# Fitting a nanobody to a DUF7673 helical patch

The site on this DUF7673 domain-containing protein, from an unclassified Phenylobacterium, poses a mixed chemical problem. Its helices present aliphatic side chains and exposed backbone right beside charged groups, so a binder has to cover greasy surface without stranding polar atoms. All structures and binding effects described here are computed, and none is measured.

Target: MDEETKIALARLVALASEDTSGSRVAANFLLAWWNAAELGGFDPTEMWLLDELAVRDLLQVASFIGRNNVYPDALIGREAILGLIARWRGRVTAD

Starting nanobody: QVQLVESGGGLVQPGRSLRLSCAASGYTLSDYVNAWYRQAPGKQRELVASINIFGITNYADSVKGRFTISRDNGKNTVYLQMNSLKPEDTAVYYCNVPNYSYWGQGTQVTVSS

The two are predicted to dock like this:
Amino acid sequence: MDEETKIALARLVALASEDTSGSRVAANFLLAWWNAAELGGFDPTEMWLLDELAVRDLLQVASFIGRNNVYPDALIGREAILGLIARWRGRVTAD
Amino acid sequence: QVQLVESGGGLVQPGRSLRLSCAASGYTLSDYVNAWYRQAPGKQRELVASINIFGITNYADSVKGRFTISRDNGKNTVYLQMNSLKPEDTAVYYCNVPNYSYWGQGTQVTVSS
Repeated sequence: MDEETKIALARLVALASEDTSGSRVAANFLLAWWNAAELGGFDPTEMWLLDELAVRDLLQVASFIGRNNVYPDALIGREAILGLIARWRGRVTAD
Repeated sequence: QVQLVESGGGLVQPGRSLRLSCAASGYTLSDYVNAWYRQAPGKQRELVASINIFGITNYADSVKGRFTISRDNGKNTVYLQMNSLKPEDTAVYYCNVPNYSYWGQGTQVTVSS
């Protein structure tokens, strides 16, 4: 993972930990990357709720996902993912 | 090829300290979560500590305040500083990267009077 992508991911994770509409969009993206089948897919039109920097960060990370078969818990840790689930989903089925 | 080599284990008295090291070759530790696990005889392997690509750490409740995970990116090495050791910390300690199925051979830590 190059430094530009790492910074983009860090900003998305920070945004997802806030309580705005943009925060919900960032969380939806991250959780879909981890487990879309259980947590829901990502609706691309939700990017309309993001400012330009957040859109660029999301697209940078999406480019990485398309080229690398790695899940986000291997990068940011399972506790960070579980925290986003608790904040934005309320219920999780473990598989 | 990926290799993980743990070191720093030993026999120590309760209340003493040890520092474990995990040297990696064949990949860059700072690109992934790095974790320490331990397994006592007859028990399941359990997560002890982890550090993510941003340096954010997480600890099992049983070791919080006593153990510290750290990483030296220049040496491609992750450490576990274990203070105030207790007999219940006796186990084989392993380092691992969750996205890989590679485990080292482990290092034995024995805490006994």

Numbering is sequential along each chain, rather than by an antibody scheme, and edits always refer to the binder. The starting design is the first lead. Its CDR1 and CDR3 meet the target around Ala74, while CDR2 lies across target Leu75, Ile76 and the N-terminal helix.

## 1. N52M/F54M

Binder Asn52 packs against target Ile76 and hydrogen-bonds to its backbone, while binder Phe54 covers target Lys6, Leu9, Ala10 and Ile76. Predicted affinity is far lower with the methionines, and no reliable pose emerges. Giving up both an amide and a rigid ring probably loosens CDR2.

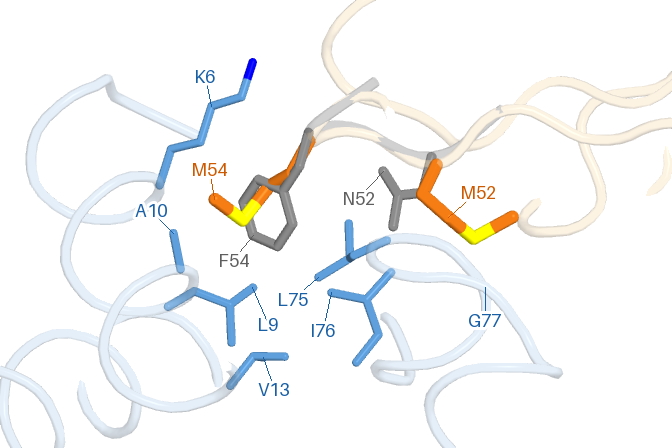
N52M/F54M overlaid on the earlier pose near target Leu9, Ala10 and Ile76, with old side chains gray, new ones orange and target residues blue. Throughout, dashed lines are the polar contacts of just the one model drawn; only those that persist from model to model count as bonds in the text.

## 2. F54Y/N99V

These edits replace the same Phe54 ring and Asn99, which rests on target Val70 and Ala74. The mutant scores below the current lead, and its placement is uncertain. A hydroxyl may suit the nonpolar patch poorly, though the valine could equally be responsible.

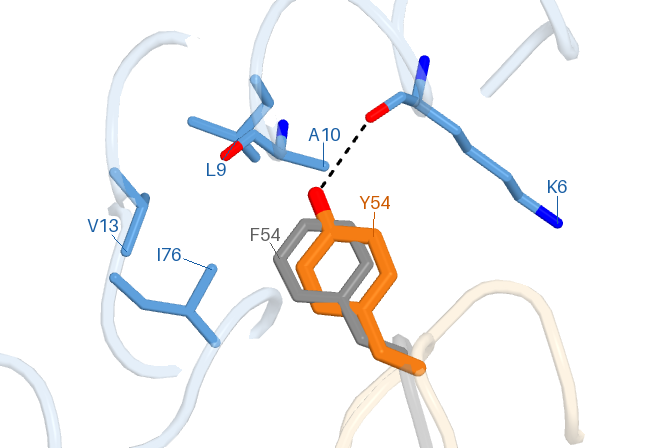
F54Y beside target Lys6, Leu9, Ala10 and Ile76.

## 3. N52K/I53A

Asn52 bonds to target Ile76, and its neighbor Ile53 touches target Lys6 and Leu75, pairing backbones with the latter. The calculation strongly disfavors this combination and cannot dock it convincingly. Lysine likely reaches too far for the original hydrogen bond, while alanine offers less packing surface.

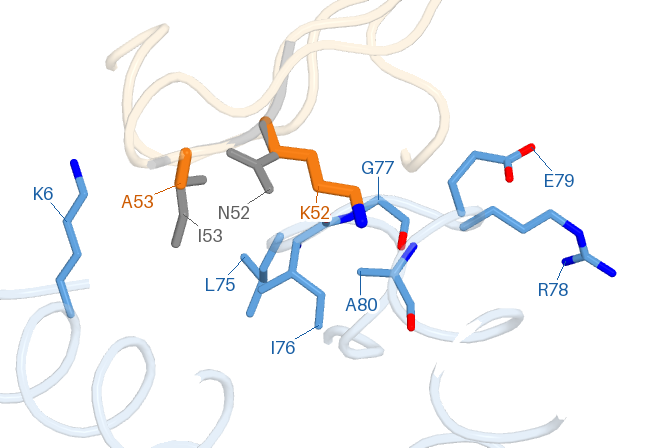
N52K/I53A overlaid on the earlier pose near target Lys6, Leu75 and Ile76.

## 4. S30A/F54V

Ser30 only grazes target Lys6, whereas Phe54 bridges two target helices. The pair is predicted to impair binding severely, leaving no dependable pose. Valine is hydrophobic but may be too short to span the patch.

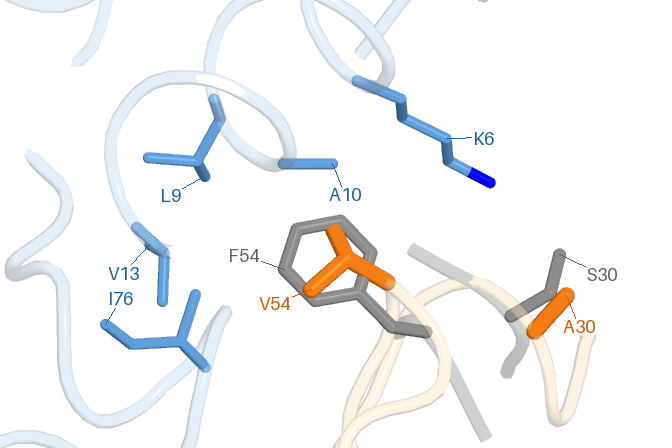
S30A/F54V with target Lys6, Leu9, Ala10 and Ile76.

## 5. P98G

Pro98, in CDR3, has no persistent contact with the target. Glycine here is predicted to improve binding, and the mutant becomes the current lead. Gly98 itself only brushes target Ala74, but binder Asn99 gains a hydrogen bond to the target Asp73 backbone, and binder Val33 now meets target Gly77. Removing the proline constraint probably lets the loop settle.

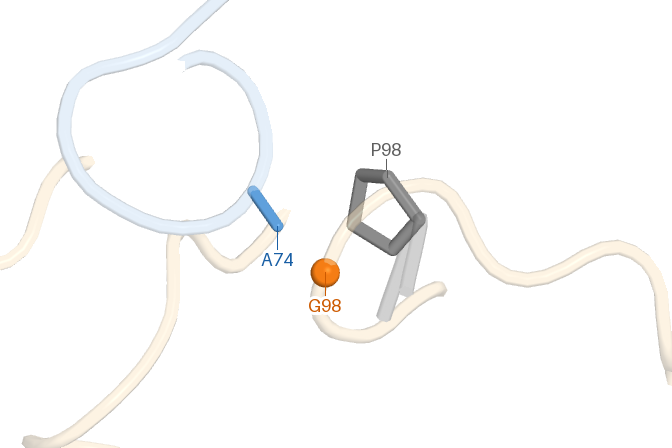
P98G next to target Ala74.

## 6. Y32T/F54D

Tyr32 lightly touches target Val70, Ala74 and Leu75, and Phe54 sits on target Leu9, Ala10 and Ile76. This mutant scores far below the current lead, with no trustworthy pose. Pressing a carboxylate against aliphatic side chains would cost hydration and return little.

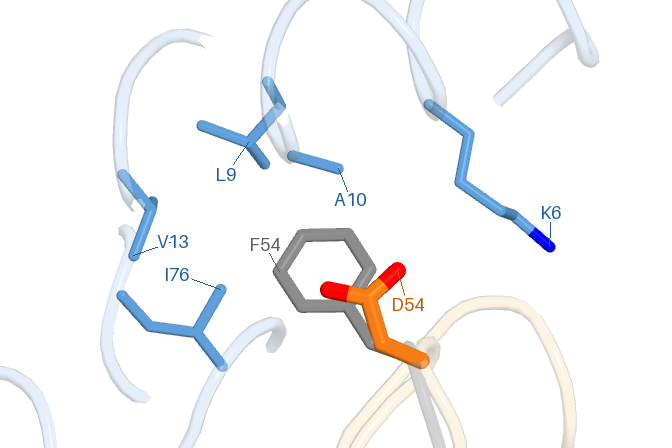
F54D overlaid on the earlier pose near target Leu9, Ala10 and Ile76.

## 7. D31T/G98A

Asp31 skims target Met1, Lys6 and Leu75, while Gly98 brushes target Ala74. Together the edits are predicted to weaken binding. Thr31 keeps only a faint touch on Leu75, and Ala98 makes no lasting contact. Binder Tyr32 packs more closely, but Asn99 loses its bond to the target Asp73 backbone. That bond arrived with glycine, suggesting that even a methyl group at 98 alters the loop.

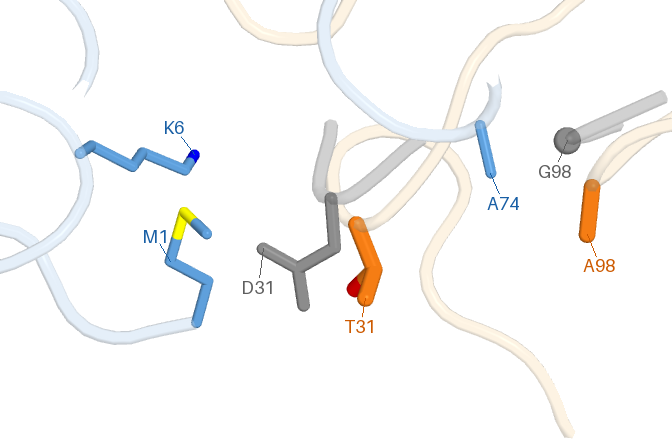
D31T/G98A with target Met1, Lys6 and Ala74.

## 8. Y32M/V33Y/N99D

Tyr32 is peripheral, Val33 pairs backbones with target Ala74 and packs against it and Gly77, and Asn99 hydrogen-bonds to target Asp73. Predicted affinity is higher, so all three edits carry forward.

Tyr33 keeps the backbone pairing, extends over target Leu75 and Glu79, and hydrogen-bonds to Glu79, as binder Ser50 now does too. Asp99 forms a salt bridge with target Arg78, despite lying near the like-charged Asp73. Met32 stays marginal. The new polar partnerships plausibly explain the gain, although the edits' shares cannot be separated.

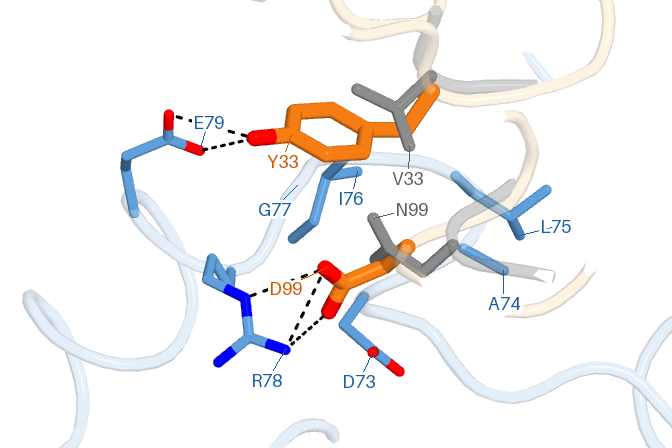
V33Y/N99D against the target stretch from Asp73 to Glu79.

## 9. D31N/S50N

Asp31 makes glancing contact with target Met1 and Leu75, and Ser50 hydrogen-bonds to target Glu79. The mutant is heavily disfavored by the calculation. Asn31 gains a hydrogen bond to target Lys6, but Asn50 disengages, and binder Tyr33 and Asn58 also lose Glu79. The larger amide at 50 may disrupt the arrangement around that carboxylate.

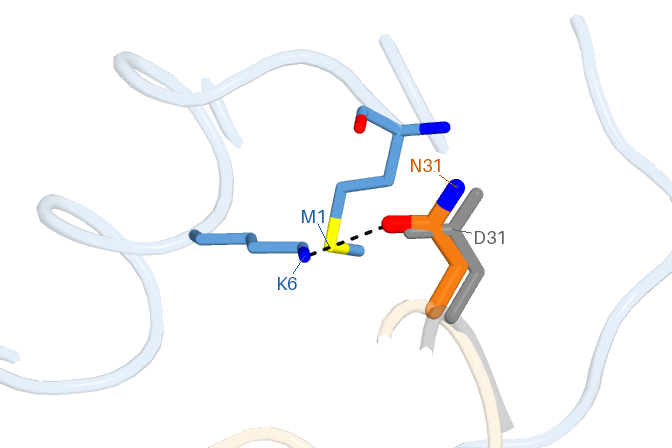
D31N near target Met1 and Lys6.

## 10. Y33F

Tyr33 lies along target Ala74, Leu75 and Gly77 and hydrogen-bonds to target Glu79. Removing just its hydroxyl is predicted to weaken binding greatly. Phe33 retains the backbone pairing, but its packing shifts to target Ile76 and Gly77. Binder Ser50 and Asn58 let go of Glu79, and Asn52 loses its bond to Ile76, which a new bond from Asp99 to the target Arg78 backbone does not offset. The hydroxyl appears to organize its neighbors.

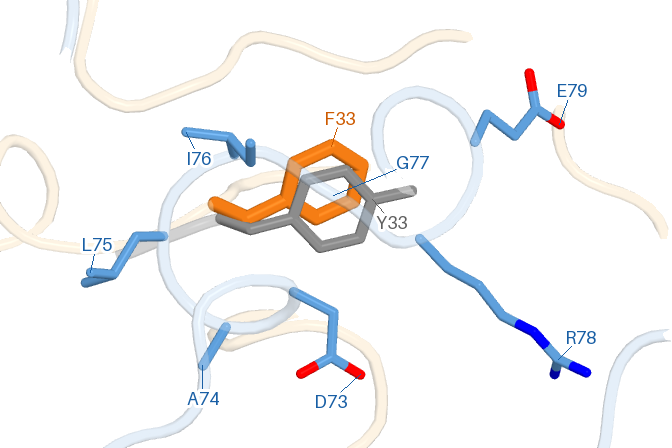
Y33F alongside target Ala74, Ile76, Gly77 and Glu79.

## 11. F54K/Y100A

Phe54 covers target Leu9, Ala10 and Ile76, while Tyr100 scarcely reaches target Arg78. Predicted affinity falls steeply, and the binding mode is unresolved. Lysine would bring a positive charge onto nonpolar surface near target Lys6, a likely liability.

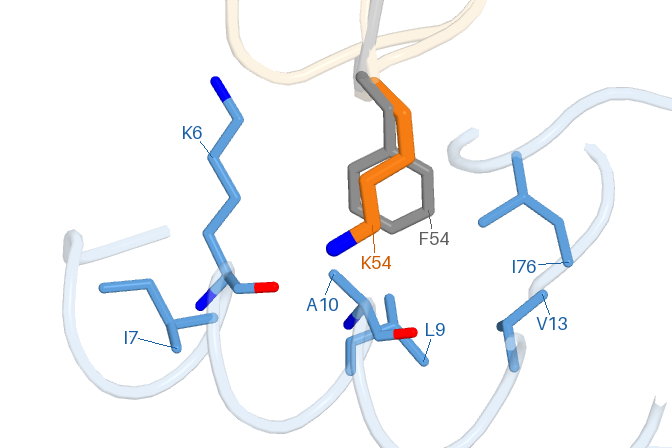
F54K overlaid on the earlier pose near target Lys6, Leu9, Ala10 and Ile76.

## 12. L29V/S101M

Neither Leu29 nor Ser101 contacts the target consistently. The mutant scores above the current lead and replaces it. Val29 remains off the interface and Met101 just grazes target Ala74, so the contacts do not explain the gain.

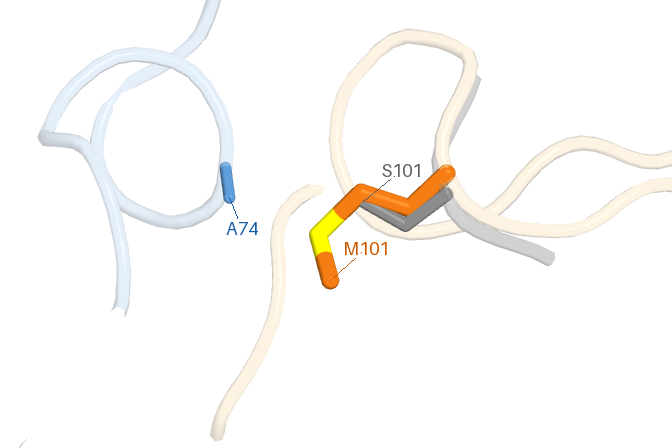
S101M near target Ala74.

## 13. N34S/N58H

Asn34 makes no sustained target contact, and Asn58 rests against target Glu79. These edits are predicted to strengthen binding, and both are kept. Ser34 is likewise out of contact, while His58 still packs on Glu79. An imidazole may complement the carboxylate better, but the contacts show no clear cause.

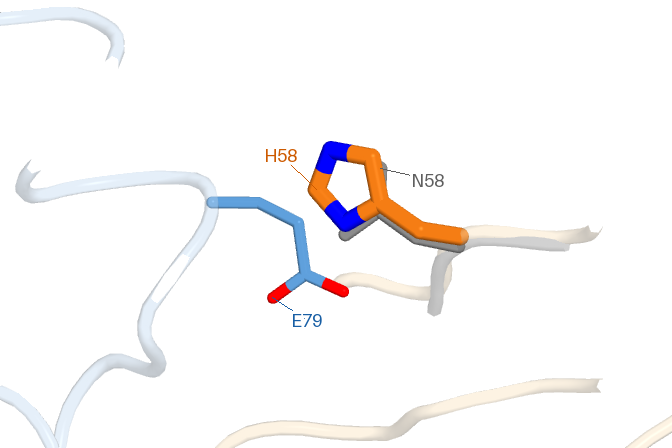
N58H beside target Glu79.

## 14. H58D/D99S

His58 leans on target Glu79, and Asp99 pairs with target Arg78 beside Asp73. The result scores well below the current lead. Asp58 leaves the interface, and binder Tyr33 and Ser50 lose packing and hydrogen bonding to Glu79, respectively. Ser99 touches Asp73 but has no salt bridge. Repulsion at 58 and lost attraction at 99 may both contribute.

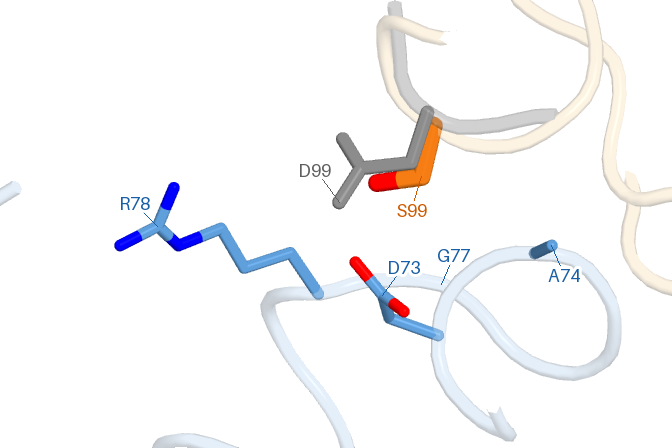
D99S with target Asp73 and Arg78.

## 15. Y33T/F54L/G98L

Tyr33 spans target Ala74 to Glu79, Phe54 covers the aliphatic patch, and Gly98 sits lightly against Ala74. The calculation disfavors this mutant by a wide margin and finds no credible pose. Both rings disappear and the loop loses its glycine, so several causes are plausible.

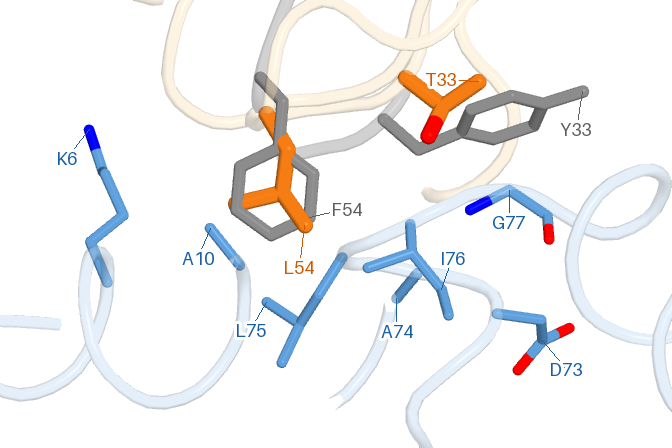
Y33T/F54L near target Ala10, Ala74, Leu75 and Ile76.

## 16. Y33S/N52P

Tyr33 hydrogen-bonds to target Glu79, and Asn52 to the target Ile76 backbone. Replacing both is predicted to impair binding sharply. Ser33 bonds to the backbone of target Asp73 and Ala74 but cannot reach Glu79. Pro52 touches Ile76 without a hydrogen bond, and binder Phe54 picks up target Val13. These new contacts apparently cannot replace the lost ones.

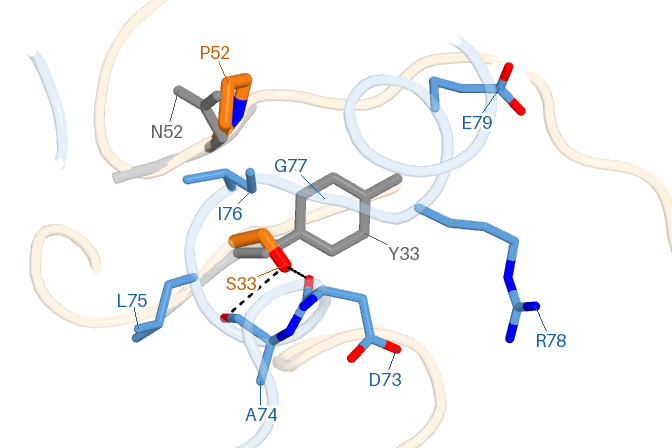
Y33S/N52P along target Asp73 to Glu79.

## What this target wants

The best design is mutant 13, which carries L29V/Y32M/V33Y/N34S/N58H/P98G/N99D/S101M. Its predicted affinity is far higher than the starting design's, and its interface is modelled with confidence.

Final nanobody: QVQLVESGGGLVQPGRSLRLSCAASGYTVSDMYSAWYRQAPGKQRELVASINIFGITHYADSVKGRFTISRDNGKNTVYLQMNSLKPEDTAVYYCNVGDYMYWGQGTQVTVSS

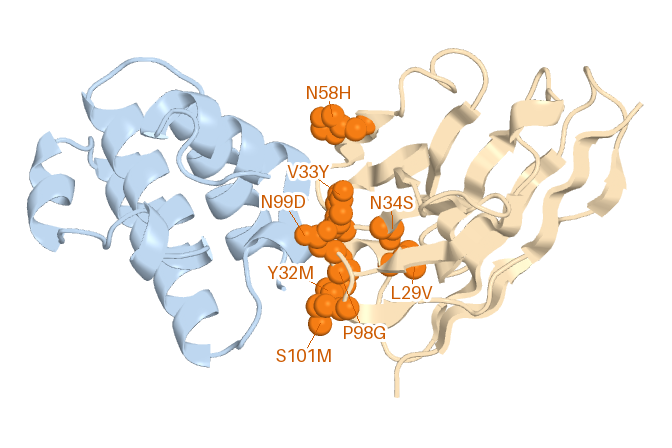
The final complex, with the target pale blue, the binder pale orange and side chains that differ from the start as orange spheres.

The predictions favor a binder that follows the target backbone from Ala74 to Ile76, using the main chain of residues 33 and 53 and a short amide at 52. Position 33 calls for tyrosine, whose ring packs while its hydroxyl reaches target Glu79, supported by a small hydroxyl at 50 and histidine at 58. Glycine is preferred at 98, and aspartate at 99 suits target Arg78. Phenylalanine at 54 fits target Leu9, Ala10 and Ile76. Every mutant replacing it scores lower, though each also carries other edits.

The clearest thing to avoid is removing the Tyr33 hydroxyl. On the less direct evidence of combined edits, the predictions also argue against charged or smaller residues at 54, an acid at 58, a larger side chain at 50, any side chain at 98, and losing the hydrogen bond at 52.